Client: The target is a CBS domain-containing protein from Rhodobacterales, with this sequence: MRDVHQIMQSDVTIITPDTTAQAVAALMQARNIGFVPVCENRRPVGVVTDRDIVLRLMCRTGLGADMSVGQIMSEPVITCRADDSISHGAGIMGDYQIRRLIVCDDDGQIVGILSLGDIARDVCEKTAGETLGEIVEFR

The starting binder is this nanobody: QVQLQESGGGLVQAGGSLRLSCKASGIILSHYLTTWYRQAPGKERELVALIFSTGFISTVDSVKGRFTISRDNVQNTVYLEMNNLKPEDTAVYYCNADNYYLNSNYWGQGTQVTVSS

The two are predicted to dock like this:
């Protein structure tokens, strides 16, 4: 049985609450990502999505690119532990109806992001491998 | 089941005051961006004021200084205090709660505010 850390994205882009919305949007573009954890001393305190930038800031009067993510970020942060089972992580996603979890170590510091896509790829790779193994055994 | 229930509307003379309430059940409002909208007859729904989960607030220029949004986390309720009401404030006022990370967007049924001259 595999743990979350074995399939998660461990190269995590993070920002601090004082990061401006403009800087986050540039970071999202440069790294081709739409979900960014907001952290203080590597401890997650919120999240910002590209939808937050587009729909909350660019479409609303009185809000703009110079606002900090600490003013507009989403709470709560939904987390799991790196040594949790994948099925436990999937359960949390189902319970909260979310597609991404922030993965933390025992000290509460961020070590990765687990996505529904990561879980789906793991399931698909096992199914394909089992099918190919049966074909080869058949000769 | 998630429910947003607005209350506190009614008929008031120009210059008067009302306090609207949006009480939630089935969600914790402090996890949501909560927005008051209003819609006058024949007009599009417009944003009035909002409060982020972080507590940061914004109000539109047309009501700035007259309307104040606030949240009571114990009561799980967001308020809109409306002072110095004008006939042009007459509308149905709606409460909306959204959180893109939680894939959640909820609307109340609205409460009528009528300001007579």
């Amino acid at each position: 049985m595999r743990d979350v850390h074995q399939i998660m994205q461990s190269d995590v882009t993070i920002i601090t609450p004082d990061t401006t919305a403009q800087a986050v949007a540039a970071l999202m573009q440069a790294r081709n990502i739409g979900f960014v954890p907001v952290c203080e001393n590597r401890r997650p305190v919120g999240v910002v999505t590209d939808r937050d930038i587009v729909l909350r800031l660019m479409c609303r009067t009185g809000l703009g690119a110079d606002m900090s993510v600490g003013q507009i970020m989403s709470e709560p942060v939904i987390t799991c532990r790196a040594d949790d089972s994948i099925s436990h992580g999937a359960g949390i996603m189902g319970d909260y109806q979310i597609r991404r979890l922030i993965v933390c170590d025992d000290d509460g510091q961020i070590v990765g992001i687990l996505s529904l896509g990561d879980i789906a790829r793991d399931v698909c790779e096992k199914t394909a491998g089992e099918t190919l193994g049966e074909i080869v055994e058949f000769r | 089941q998630v429910q947003l229930q607005e209350s506190g509307g009614g008929l008031v003379q120009a210059g008067g005051s009302l306090r609207l309430s949006c009480k939630a059940s089935g969600i914790i409002l402090s996890h949501y961006l909560t927005t008051w909208y209003r819609q006058a007859p024949g007009k599009e729904r417009e944003l009035v004021a909002l409060i982020f989960s972080t507590g940061f607030i914004s109000t539109v220029d047309s009501v700035k200084g007259r309307f104040t949004i606030s949240r009571d986390n114990v009561q799980n309720t967001v308020y809109l205090e409306m002072n110095n009401l004008k006939p042009e404030d007459t509308a149905v006022y709606y409460c909306n709660a959204d959180n893109y990370y939680l894939n959640s967007n909820y609307w109340g049924q609205g409460t009528q505010v009528t300001v007579s001259s």

Consultant: Every structure and change in binding described here is computed, not measured.

Client: The first trial is L to W at position 33, numbering sequentially along each chain. This CDR1 leucine rests against target R56. True or false: the substitution weakens binding.

Consultant: True, predicted binding is weaker. The tryptophan keeps the R56 contact and reaches target I72, hydrogen bonding to its backbone. Those additions don't explain the decline, though the bulky ring may be awkward to accommodate. The starting design remains the current lead.

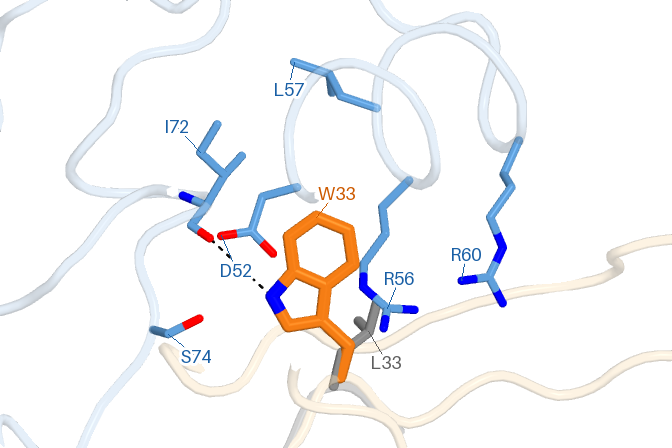
L to W at binder position 33, with the old side chain gray, the new one orange, and target residues including R56 and I72 blue. Each close-up shows one of several predicted models, with close polar atoms joined by dashes; some don't hold up in repeat predictions, and the text doesn't count them.

Client: Binder Y101, in CDR3, lies against target F35, V47, I78 and I98 and hydrogen bonds to the backbones of I78 and R100. How does Y to A at position 101 change affinity?

Consultant: It probably lowers it sharply. No reliable bound arrangement emerges. The likely reason is that a methyl group can neither cover that hydrophobic patch nor replace the tyrosine's hydrogen bonds.

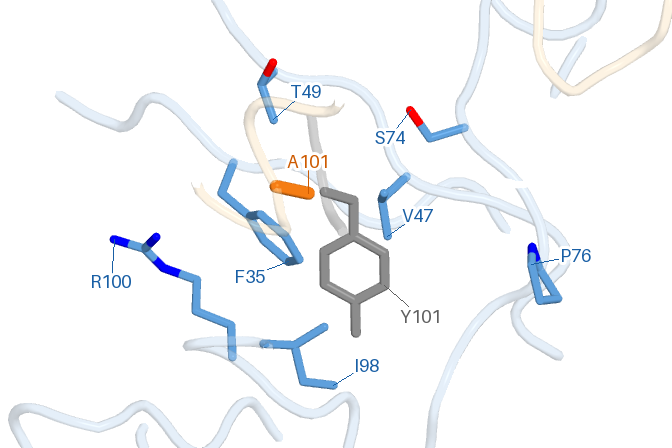
Y to A at position 101, with target F35, V47, I98 and R100.

Client: In CDR2, S53 hydrogen bonds to the backbone of target M73. Estimate whether S to E at position 53 improves, impairs or maintains binding.

Consultant: It likely improves it, and this becomes the current lead. The glutamate trades that hydrogen bond for a salt bridge with target R56 and packing against E75, while binder T35 gains a hydrogen bond to target R60. A longer, negatively charged side chain seems to suit the nearby arginine.

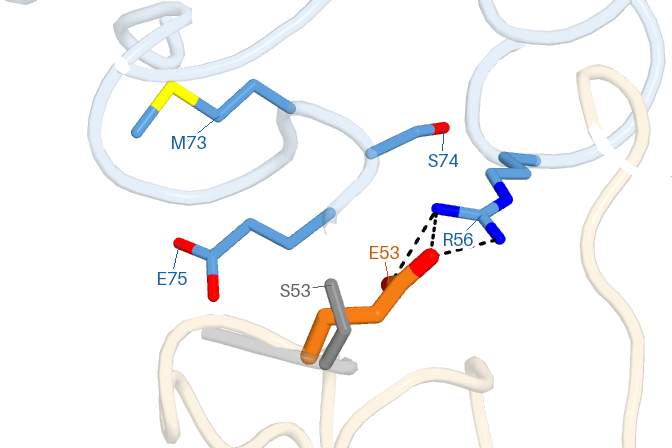
S to E at position 53, with target R56, M73, S74 and E75.

Client: The next trial combines F to Y at position 52 and N to H at position 99. F52, in CDR2, touches target L63 and I72; N99, in CDR3, hydrogen bonds to the backbone of target E75. Is affinity enhanced over the current lead?

Consultant: No, it is predicted to be greatly diminished. The binder cannot be placed with confidence. A hydroxyl may be unwelcome among those aliphatic side chains, or histidine may fit poorly, but this trial cannot separate the two.

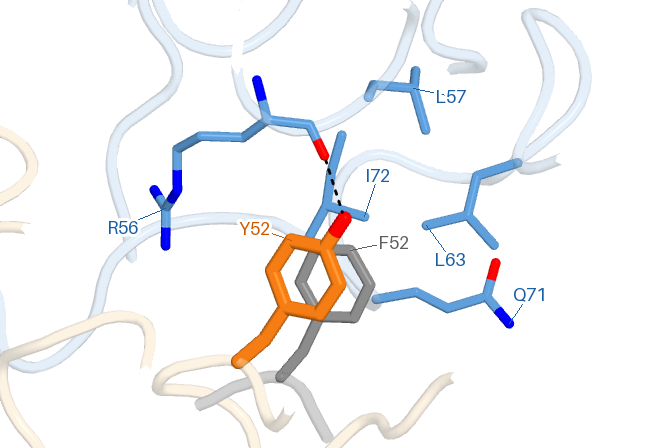
F to Y at position 52, with target L57, L63 and I72.

Client: T54, in CDR2, contacts target Q71 and M73 and hydrogen bonds to the Q71 backbone. True or false: T to Y at position 54 would boost affinity.

Consultant: False; modelled affinity falls steeply, and there is no trustworthy complex to inspect. Threonine holds its hydroxyl close to the main chain, so a large ring probably overshoots the hydrogen bond partner and crowds the site.

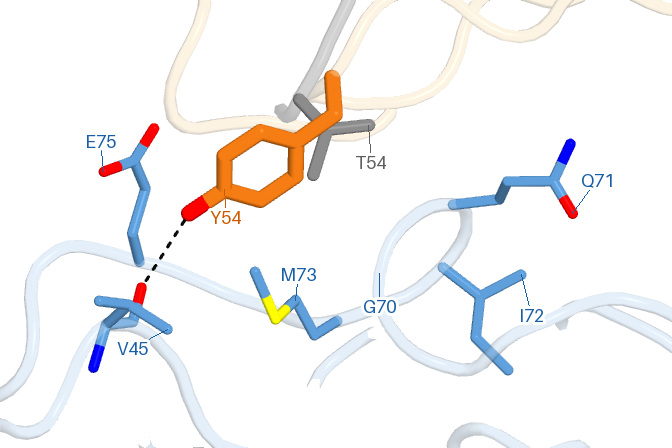
T to Y at position 54, with target Q71, M73 and E75.

Client: Now take F to L at position 52 alone, replacing the ring that meets target L63 and I72. True or false: this makes a weaker binder.

Consultant: True, it is expected to be far weaker, with no convincing binding geometry. Leucine is still hydrophobic, which suggests that the site depends on the size or flat shape of phenylalanine as well.

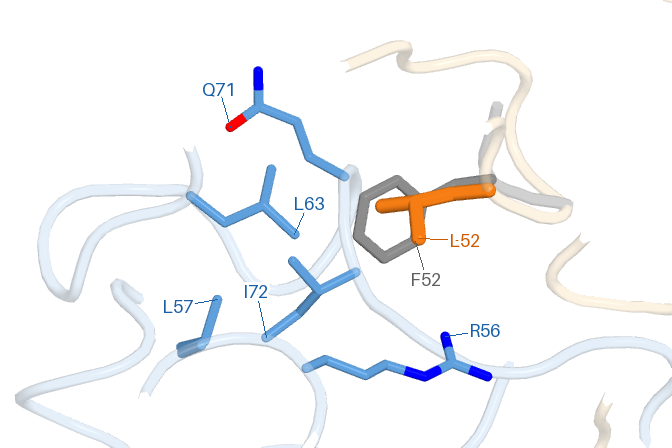
F to L at position 52, with target R56, L63 and I72.

Client: In the current lead, Y100 of CDR3 leans on target R51, L55 and R56. How does Y to R at position 100 change affinity?

Consultant: It probably lowers it. The arginine still touches R51 and L55 but leaves R56, which also loses its salt bridge with binder D98. Binder L50 and F52 pick up contacts with target R60 and R56, respectively. A positive charge is plausibly a poor replacement for a ring lying between target arginines.

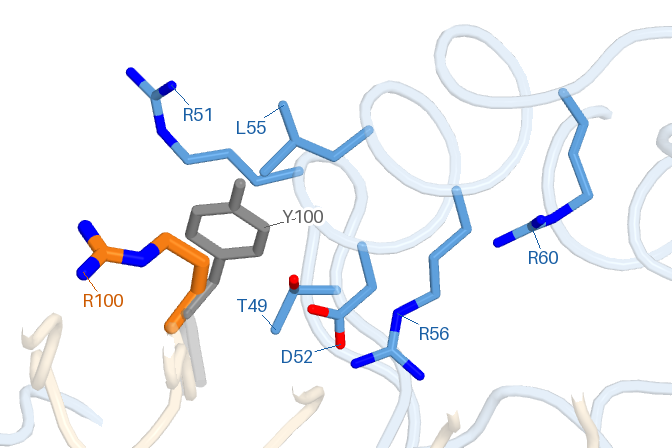
Y to R at position 100, with target R51, L55 and R56.

Client: Back to binder T54, with its hydrogen bond to target Q71 and contact with M73. Does T to I at position 54 improve, impair or maintain binding?

Consultant: It likely impairs it severely, leaving no dependable bound structure. Isoleucine is branched like threonine but is larger and has no hydroxyl. Together with the tyrosine result, that points to a need for a small hydrogen-bonding residue.

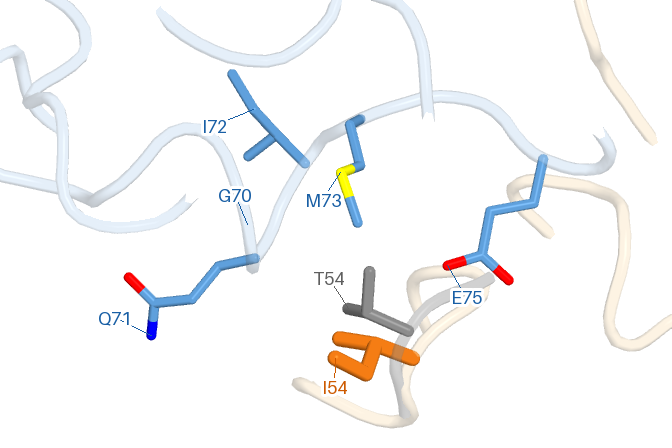
T to I at position 54, with target Q71, I72 and M73.

Client: F56, in CDR2, covers target M67 and Q71. Does F to V at position 56 enhance affinity over the current lead?

Consultant: No, computed affinity is much diminished. Valine keeps Q71 but no longer reaches M67. Despite some new packing elsewhere, binder E53 loses target E75, binder T54 loses target M73, and binder D98 loses its salt bridge to target R56. The ring probably both buries the methionine and helps seat the loop.

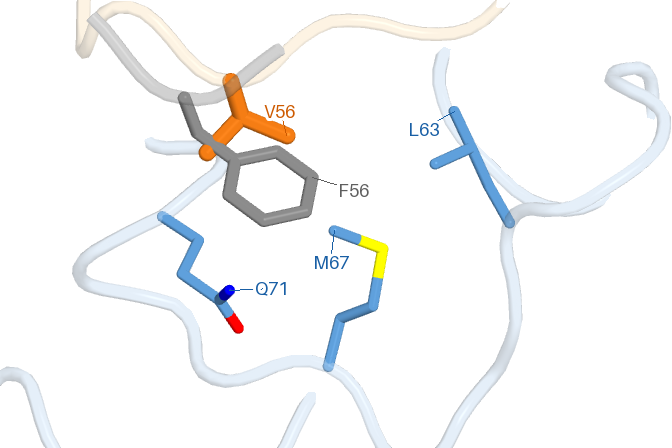
F to V at position 56, with target L63, M67 and Q71.

Client: Consider Y to Q at position 100, again replacing the ring against target R51, L55 and R56. True or false: this would boost affinity.

Consultant: False; predicted affinity goes down. Glutamine touches R51 and L55 and adds a hydrogen bond to R51. Target R56 gains a contact with binder F52 but loses both this position and the bridge from binder D98. Since a neutral replacement also suffers, the missing ring may matter more than charge.

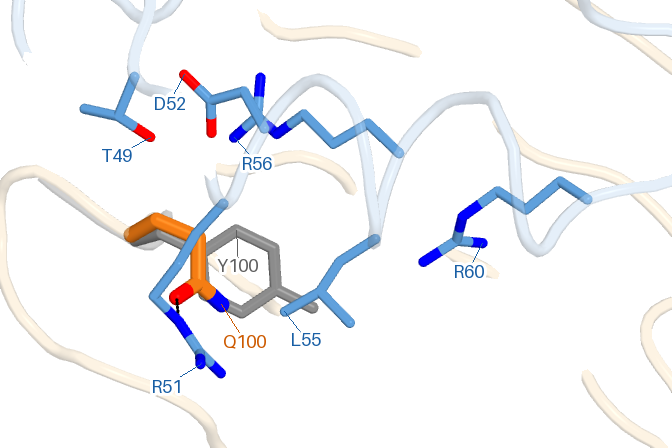
Y to Q at position 100, with target R51, D52, L55 and R56.

Client: D98, in CDR3, now forms salt bridges with target R56 and R60, and its backbone hydrogen bonds to R56. True or false: D to E at position 98 weakens binding.

Consultant: False, it is predicted to bind more strongly, so E98 joins E53 in the current lead. The glutamate keeps the backbone hydrogen bond and the R60 bridge but drops the R56 bridge, and binder Y101 loses its hydrogen bond to target I78. The contacts don't account for the gain, though extra reach may let the acid sit more comfortably.

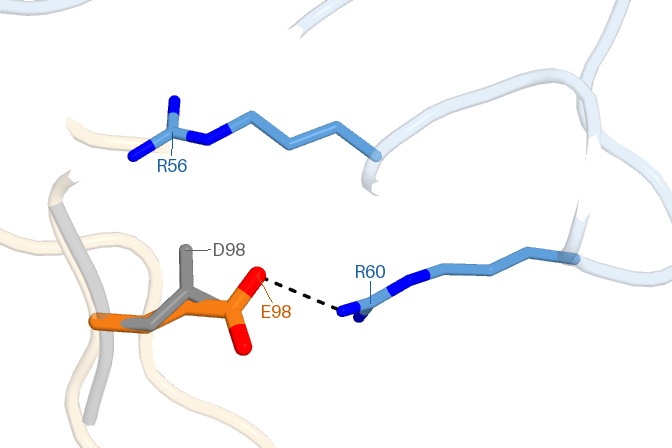
D to E at position 98, with target R56 and R60.

Client: Binder N99 still hydrogen bonds to the backbone of target E75. How does N to F at position 99 change affinity?

Consultant: It probably lowers it a great deal. No credible pose is found. A phenyl ring cannot hydrogen bond as an amide does, and it may be too bulky beside this target loop.

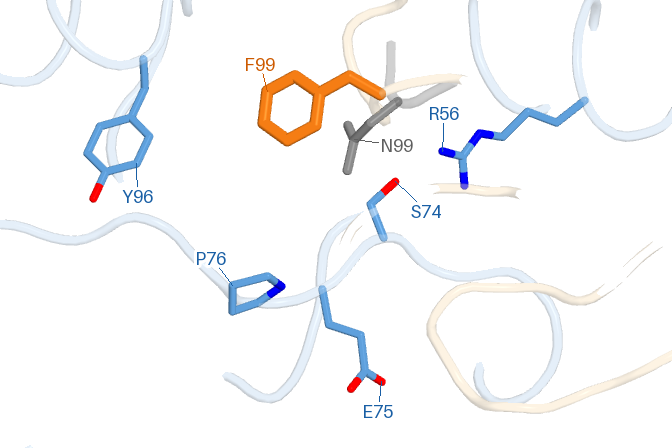
N to F at position 99, with target S74, E75 and P76.

Client: L102, in CDR3, touches target I78. Estimate whether L to F at position 102 improves, impairs or maintains binding.

Consultant: It likely maintains it, and the substitution is not carried forward. The ring spreads over target P76, I78 and I98, while binder N99 loses its hydrogen bond to target E75. The gain and loss may cancel.

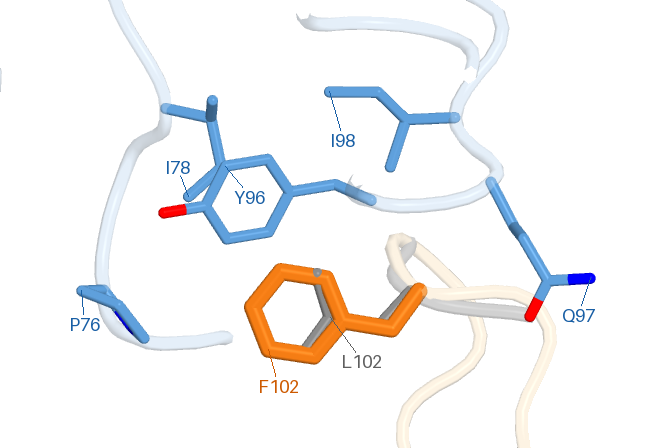
L to F at position 102, with target P76, I78 and I98.

Client: This trial pairs L to D at position 33 with Y to N at position 100. The leucine contacts target R56, and the tyrosine contacts R51, L55 and R56. Does the variant show enhanced affinity over the current lead?

Consultant: No, expected affinity is far lower, and the binder's placement is uncertain. Both residues lying against R56 become short and polar, which may strip away packing that an added negative charge cannot replace. Neither substitution can be blamed individually.

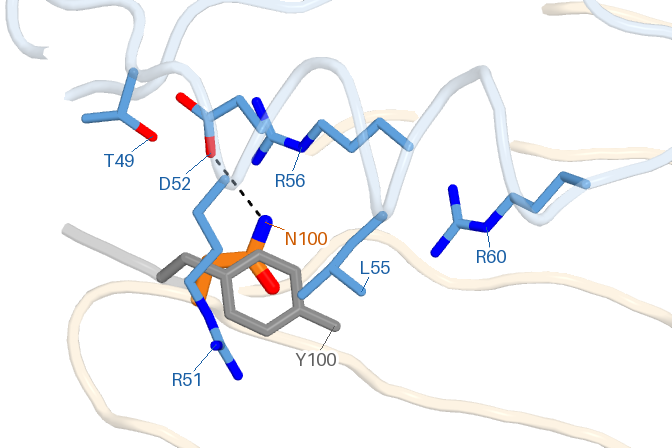
Y to N at position 100, with target R51, L55 and R56.

Client: Return to binder F52, against target L63 and I72. True or false: F to S at position 52 would raise affinity.

Consultant: False; computed affinity drops heavily, without a well-defined complex. Serine probably leaves the hydrophobic patch unfilled. With leucine also faring badly, phenylalanine looks hard to replace here.

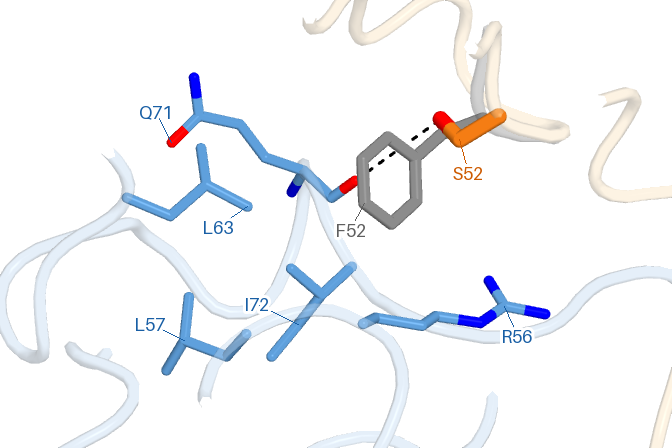
F to S at position 52, with target L57, L63 and I72.

Client: Next come S to F at position 58 and N to S at position 99 together. S58, in CDR2, only grazes target L63, while binder N99 has its hydrogen bond to target E75. True or false: the pair weakens binding.

Consultant: False, modelled binding is stronger, and both enter the current lead. F58 lies across target G62 and L63, while S99 gives up the hydrogen bond and just brushes target R56 and S74. Binder E98 gains a salt bridge to target R56, binder E53 a hydrogen bond to target S74, and binder L50 a contact with target R60. In exchange, binder T35 loses its hydrogen bond to R60, and binder F52 and E53 lose their packing on L63 and E75, respectively. The new ring may bury more surface and the serine may let its neighbors settle, but the credit cannot be divided.

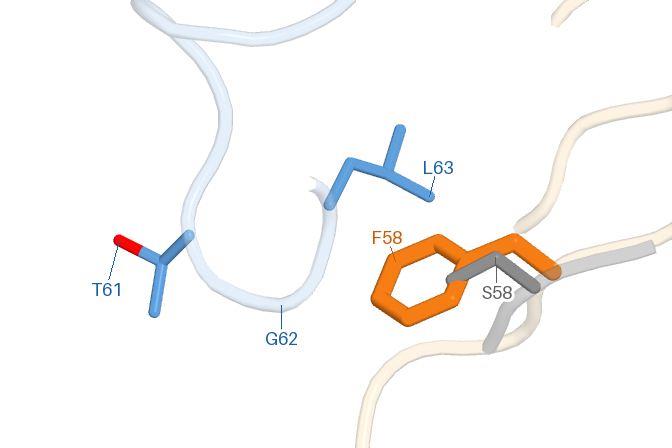
S to F at position 58, with target T61, G62 and L63.

Client: T35, in CDR1, now makes only faint contact with target R60. How does T to R at position 35 change affinity?

Consultant: It probably lowers it substantially. The new arginine puts its positive charge close to R60, so repulsion is the likely cause. Binder L50 also leaves R60, binder E53 loses its hydrogen bond to target S74, and binder E98 loses its bridge to target R56.

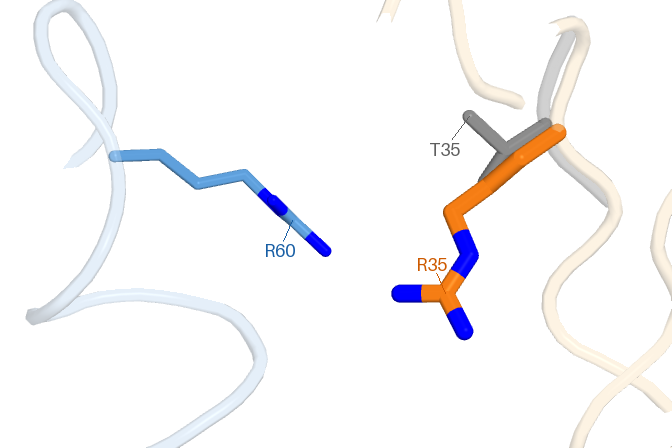
T to R at position 35, with target R60.

Client: H31, in CDR1, sits against target P76. Would H to D at position 31 improve, impair or maintain binding?

Consultant: It likely impairs it. Aspartate still touches P76 and binder E98 gains a bridge to target R60, but binder E53 loses its hold on target S74. The acid may be poorly placed near target E75, or may cover the proline less well than a ring does.

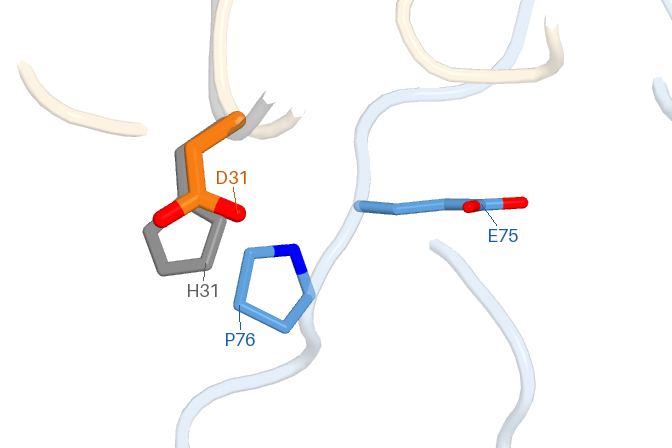
H to D at position 31, with target E75 and P76.

Client: Which design comes out best overall?

Consultant: The one carrying S to E at position 53, S to F at position 58, D to E at position 98 and N to S at position 99. It is predicted to bind far better than the start, with a confidently modelled interface. Its sequence is: QVQLQESGGGLVQAGGSLRLSCKASGIILSHYLTTWYRQAPGKERELVALIFETGFIFTVDSVKGRFTISRDNVQNTVYLEMNNLKPEDTAVYYCNAESYYLNSNYWGQGTQVTVSS

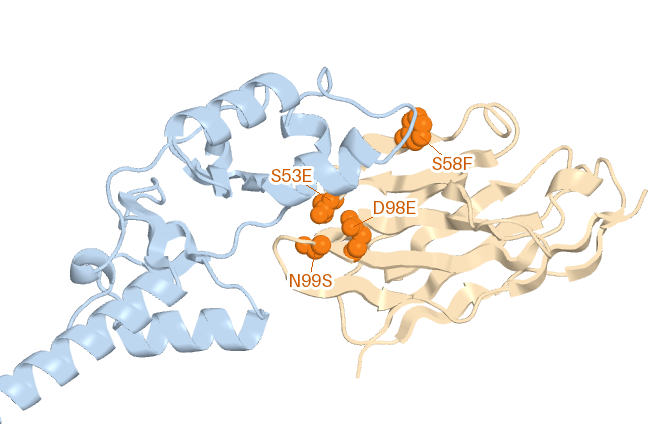
The whole final complex, with the target pale blue, the binder pale orange, and side chains that differ from the start as orange spheres.

Client: What does this target want from a binder?

Consultant: The predictions favor aromatic packing around a pair of acids. In CDR3, Y101 covers target F35, V47, I78 and I98, and Y100 lies against target R51, L55 and R56. In CDR2, F52 meets target I72 and F56 covers target M67 and Q71. Binder F58 extends that surface to target G62 and L63, though its benefit is seen only alongside S99.

Glutamates are favored at binder positions 53 and 98, where both end up paired with target R56. Position 54 does best with threonine, compact and hydrogen bonded to the target backbone, and binder H31 and L33 are worth keeping. Position 102 accepts leucine or phenylalanine.

The predictions argue against shrinking the rings at 52, 56, 100 and 101, adding bulk at 33, 54 or 99, and placing positive charge beside the target's arginines. Acids do not help everywhere, as position 31 shows, and extra contacts alone do not ensure better predicted binding.